Substitutions in an antibody Fv against a Rhodospirillales histidine kinase

The binder, an antibody Fv, covers a helical surface of a histidine kinase from Rhodospirillales. Leucine, valine and methionine make much of this patch hydrophobic, with arginine and serine adding polar groups.

Target sequence: MTRILLSSANPSGKRTEEILSEIRSDLLVRMVGYGQDPRREMRAILDNNVRILGLLTEAIRLAEENSRVLDQG

Starting design: VH: EVQLVESGGGLVQPGRSLRLSCAASGFTFDDYFMNWVRQAPGKGLEWVSGISSKSGFISYADSVQGRFTISRDNGKNSLYLQMNSLRAEDTALYFCAKTEGGRGLFGGMDVWGQGTMVTVSS VL: QSELTQPRSVSGSPGQSVTISCTGSSSNIGFGLYVHWYQQHPGKAPKLLISGNSNRPSGVPDRFSGSKSGNTASLTISGLQAEDEADYYCQSLDTFNVVHVFGTGTDVTVL

All structures and binding outcomes here are computer predictions, with no measurement behind them. Numbering is sequential along each chain, and binder residues are marked heavy or light. Each variant is made from and compared with the parent, the best design so far.

1. Heavy F106L replaces a CDR-H3 phenylalanine lying against target L28, M31 and V32. It is expected to help greatly, and the variant becomes the parent. The leucine keeps target M31 and V32, while light L33 takes up target L28. Light Y34 gains a hydrogen bond to the target V32 backbone, and heavy D31 a salt bridge with target R43. In this background, the smaller side chain may let neighbouring loops settle closer.

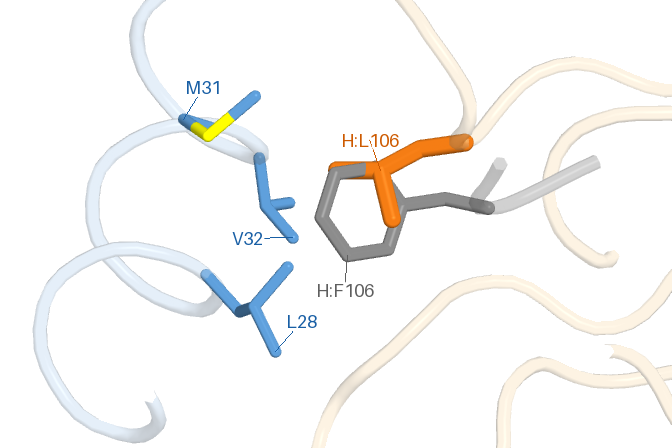
Heavy F106L with target L28, M31 and V32, showing the old side chain in gray, the new in orange and target residues in blue. Each close-up shows one of several predicted models, with close polar atoms joined by dashes; the description keeps to bonds found in a majority of the models.

2. Heavy L106V + light N97S alters the leucine on target M31 and V32 and a CDR-L3 asparagine that grazes target R24. The pair is expected to hurt badly. The binder cannot be placed reliably. Valine may be too short for the hydrophobic patch, though either substitution could be responsible.

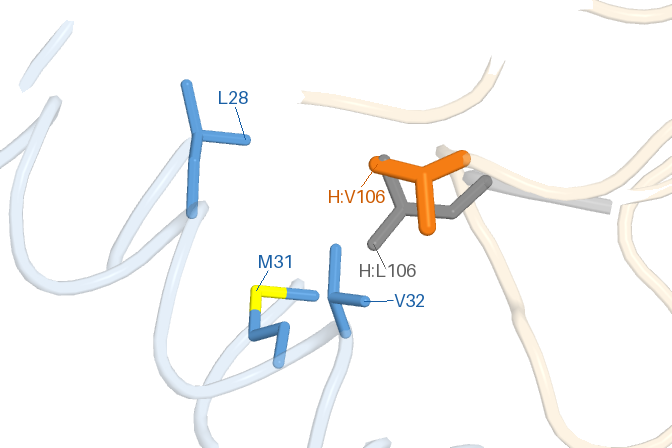
Heavy L106V with target L28, M31 and V32.

3. Heavy D31Q + light T95V changes the CDR-H1 aspartate paired with target R43 and a CDR-L3 threonine resting on target L28. This is expected to hurt severely. No dependable pose emerges. Glutamine removes a charge and valine a hydroxyl, but their effects cannot be separated.

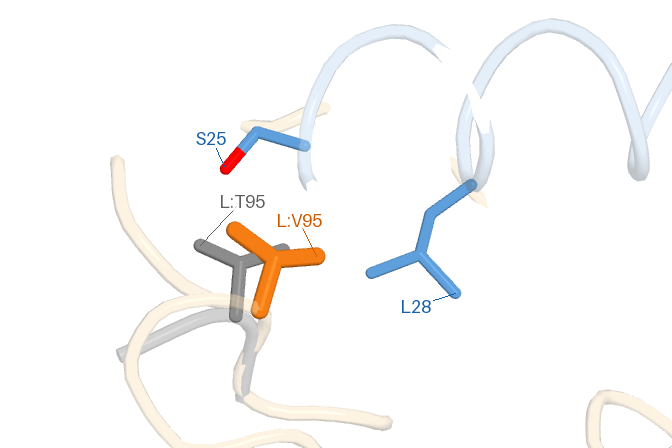
Light T95V, overlaid on the parent's pose, with target S25 and L28.

4. Light V98F enlarges a CDR-L3 valine that sits against target R24 and L28. The substitution is expected to hurt a great deal. The binder's position becomes uncertain, which suggests that a ring does not fit the space valine fills.

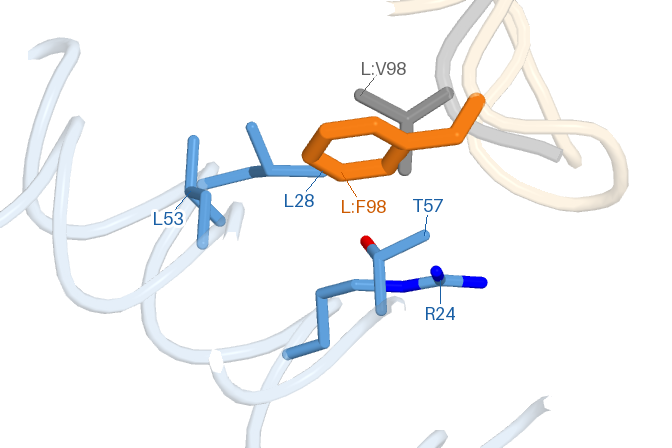
Light V98F, overlaid on the parent's pose, with target R24, L28, L53 and T57.

5. Heavy G102F + heavy R103F puts rings at two CDR-H3 positions that only brush target G35 and L46. Together they are expected to hurt considerably. Heavy F102 skims target G35, and heavy F103 finds no lasting partner. Light Y34 trades its bond to the target V32 backbone for one to target Q36, and heavy K54 gains a salt bridge with target D47. The rings bury little, and losing glycine's flexibility or arginine's charge may disturb the loop.

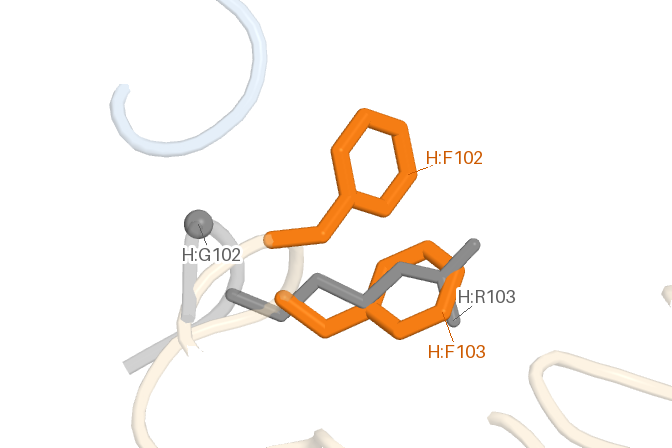
Heavy G102F + heavy R103F, with the parent overlaid on the new pose and no target residue near enough to draw.

6. Light L33I swaps a CDR-L1 leucine on target L28 for its isomer. It is expected to hurt. Isoleucine holds no stable contact and the binder shifts, probably because branching next to the backbone suits this spot less well.

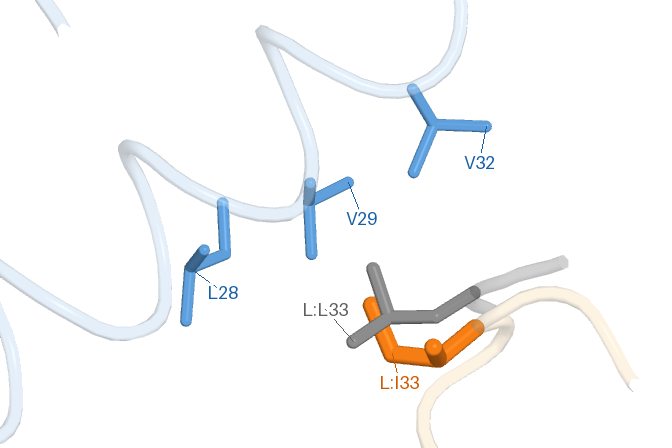
Light L33I with target L28, V29 and V32.

7. Heavy L105Y + light T95N changes a CDR-H3 leucine on target L53 and the threonine on target L28. The combination is expected to hurt markedly. Asparagine still meets target L28, but tyrosine hardly reaches target L53, and light L33 leaves target L28. Looser hydrophobic packing is a plausible cause, with neither substitution isolated.

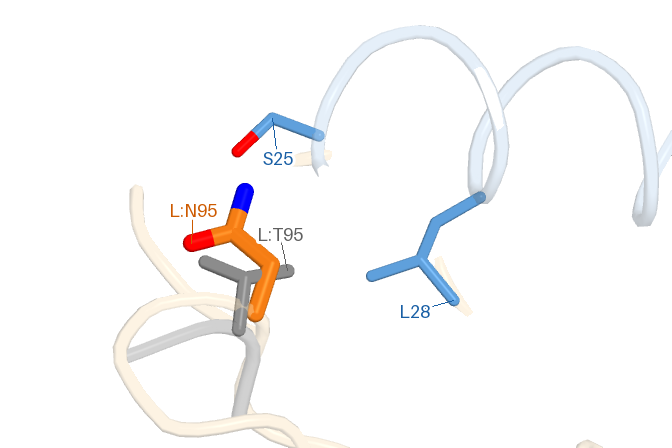
Light T95N with target S25 and L28.

8. Heavy F57I + heavy R103F replaces the CDR-H2 ring covering target L53 and G54 and the arginine near target G35 and L46. This is expected to hurt sharply. The model settles on no clear pose. A flat ring may suit the helix surface that glycine exposes, but heavy R103F also appears in variant 5 and could explain the loss.

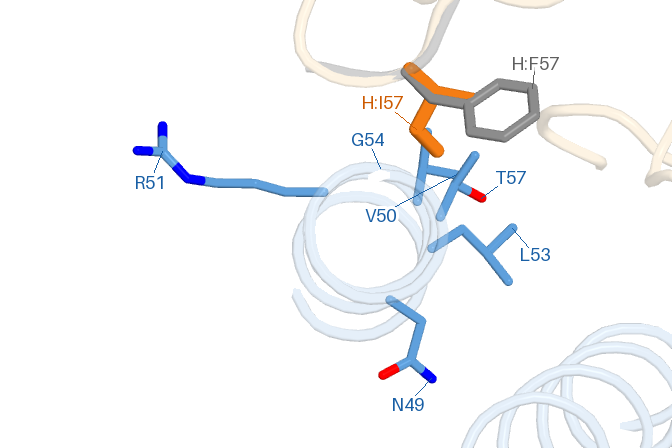
Heavy F57I, overlaid on the parent's pose, with target V50, R51, L53 and G54 among the residues drawn.

9. Heavy L106V + light F31S shrinks the leucine on target M31 and V32 and a CDR-L1 ring on target S25 and V29. The variant is expected to hurt binding substantially. Valine loses target M31, and serine just grazes target V29. Light Y34 moves its hydrogen bond from target V32 to Q36, light L33 gains target V32, and light T95 makes a backbone hydrogen bond with target S25. Alongside variant 2, this casts suspicion on the short valine without isolating it.

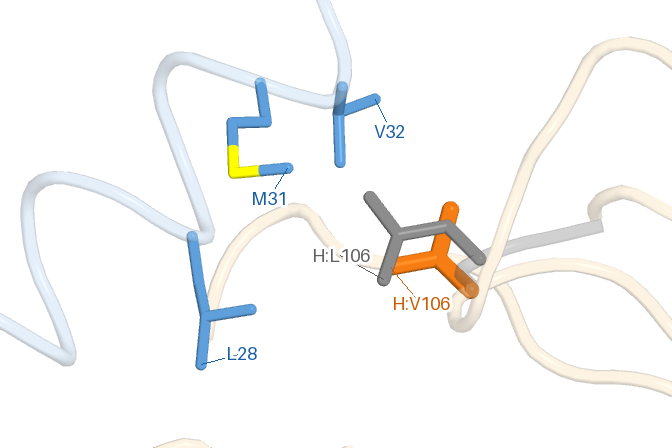
Heavy L106V with target L28, M31 and V32.

10. Heavy G56D + light F31I changes a CDR-H2 glycine lightly touching target V50, R51 and G54, and the ring on target S25 and V29. The pair is expected to help, and both are carried forward. Aspartate lies against target R51, while isoleucine keeps only target V29. Heavy F33 gains target V50, heavy L105 gains target L28, and light T95 hydrogen-bonds to target S25, although the heavy D31 salt bridge is lost. Negative charge beside the arginine may contribute, as may reduced bulk at light 31.

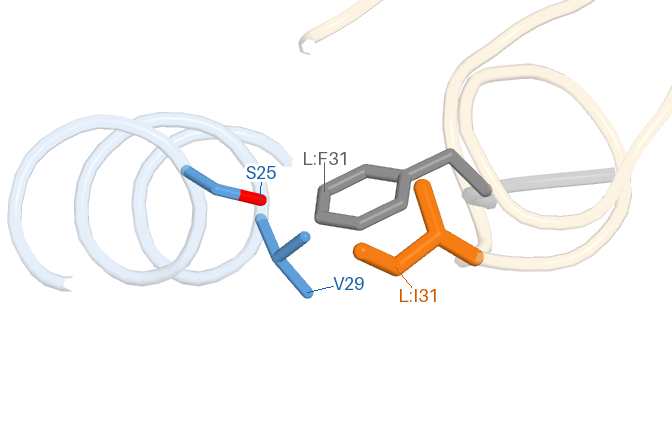
Light F31I with target S25 and V29.

11. Heavy F57T + light V98E puts polar residues in place of the ring on target L53 and G54 and the valine on target R24 and L28. It is expected to hurt heavily. No trustworthy pose remains. Either site may need its nonpolar cover, even though glutamate could in principle pair with target R24.

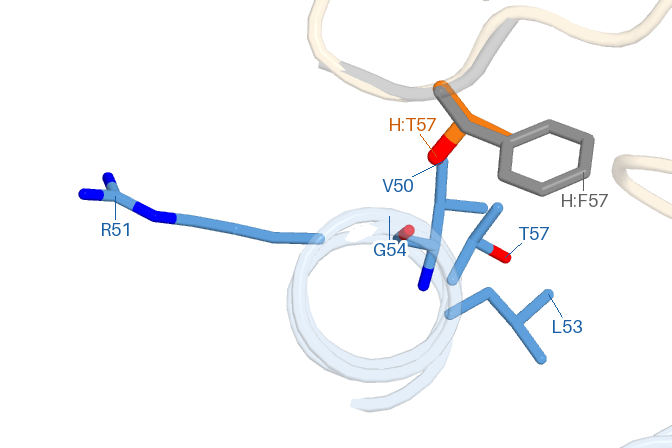
Heavy F57T, overlaid on the parent's pose, with target V50, R51, L53, G54 and T57.

12. Light Y34V removes a CDR-L1 tyrosine that rests on target V32 and hydrogen-bonds to its backbone. Predicted binding is about unchanged, and the parent stays. Valine scarcely meets target V32, so the tyrosine's contacts appear dispensable here.

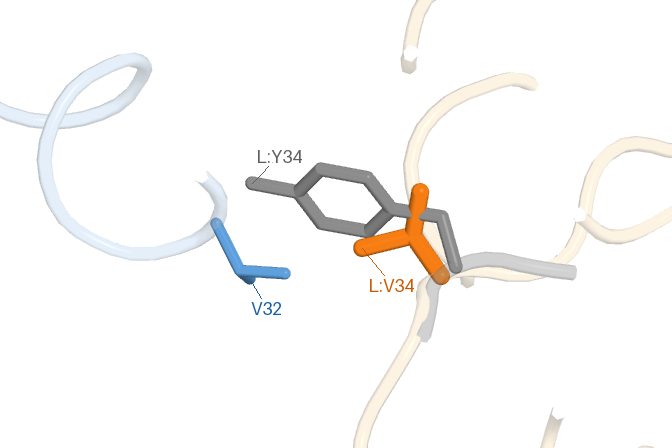
Light Y34V with target V32.

13. Heavy D31F + light Y34W replaces the aspartate, now only brushing target R43, and the tyrosine on target V32. This is expected to make little difference and is not kept. Tryptophan spreads over target V32, G35 and Q36, phenylalanine finds no steady partner, and heavy L105 loses target L28. The gains and losses may cancel.

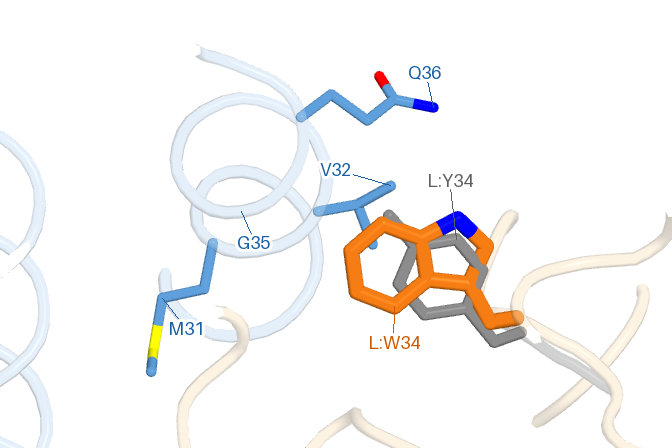
Light Y34W with target M31, V32, G35 and Q36.

14. Heavy F33V shrinks a CDR-H1 ring lying on target V50. It is expected neither to help nor to hurt, so the parent stands. Valine makes no consistent contact and heavy L105 leaves target L28, suggesting that both lost contacts are secondary.

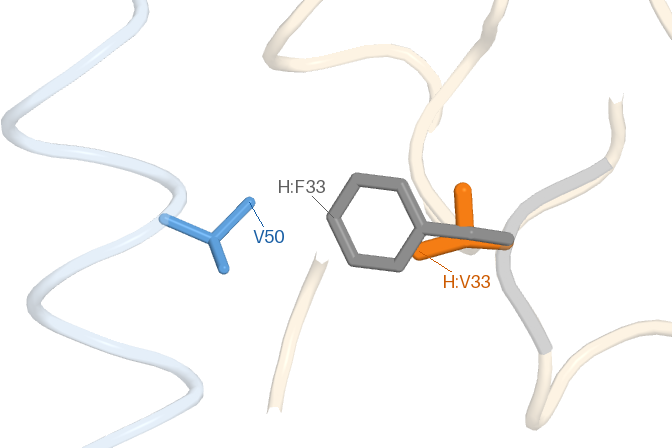
Heavy F33V with target V50.

15. Light I31A + light L93I alters the isoleucine on target V29 and a CDR-L3 leucine on target L28. These substitutions are expected to help, and the variant becomes the parent. Both new residues touch their partners only faintly, and light L33 loses target V29, but heavy L106 now reaches target L28. Easing the light chain's contacts may let CDR-H3 seat better, though neither substitution can be credited alone.

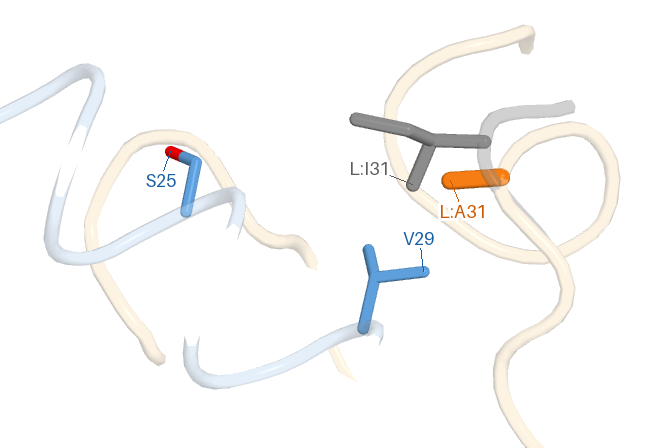
Light I31A with target S25 and V29.

16. Heavy L106F + light F96N changes the leucine on target L28, M31 and V32 and a CDR-L3 residue with a backbone hydrogen bond to target R24. Binding is expected to stay much the same, and the parent is retained. Both positions keep those contacts, while heavy L105 loses target L53 and light L33 loses target L28. The contacts do not explain the contrast with variant 1. The ring's cost may depend on its surroundings, or light F96N may offset it.

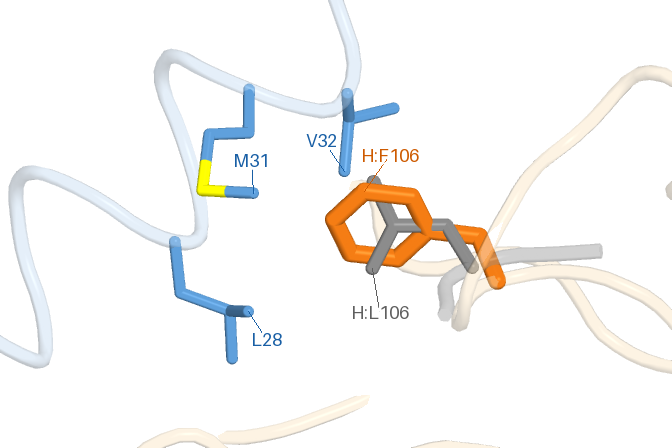
Heavy L106F with target L28, M31 and V32.

The best design is variant 15, predicted to bind far better than the start, with moderate confidence in its modelled interface. Relative to the start, it carries heavy G56D + heavy F106L + light F31A + light L93I.

Final design: VH: EVQLVESGGGLVQPGRSLRLSCAASGFTFDDYFMNWVRQAPGKGLEWVSGISSKSDFISYADSVQGRFTISRDNGKNSLYLQMNSLRAEDTALYFCAKTEGGRGLLGGMDVWGQGTMVTVSS VL: QSELTQPRSVSGSPGQSVTISCTGSSSNIGAGLYVHWYQQHPGKAPKLLISGNSNRPSGVPDRFSGSKSGNTASLTISGLQAEDEADYYCQSIDTFNVVHVFGTGTDVTVL

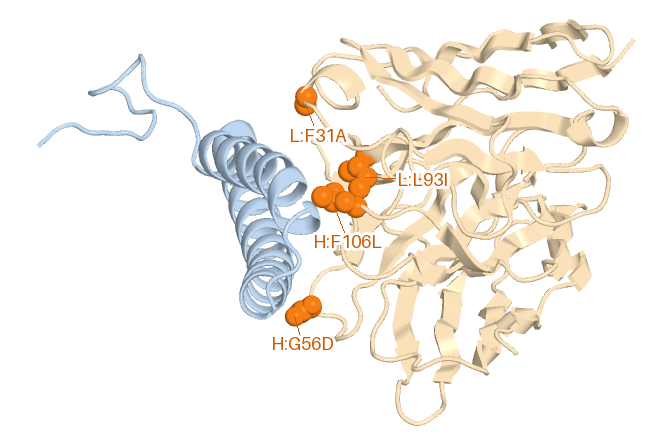
The whole final complex, with the target pale blue, the binder pale orange and side chains that differ from the start as orange spheres.

The predictions favor closely fitted hydrophobic cover over target L28, M31, V32 and L53. That means leucine at heavy 106 and light 33, compact valine at light 98 and, on the evidence of paired substitutions, leucine at heavy 105 and phenylalanine at heavy 57. Phenylalanine at heavy 106 appears acceptable in some backgrounds. Around this core they favor aspartate at heavy 56 beside target R51, a small nonpolar residue at light 31, isoleucine at light 93 and threonine at light 95, none of them tested alone. Light 34 and heavy 33 tolerate change, and light 96 keeps its backbone bond to target R24 with either side chain tried.

The predictions argue against a ring at light 98 and isoleucine at light 33. Less certainly, they disfavor valine at heavy 106, rings at heavy 102 and 103, and polar residues at heavy 57 and light 98.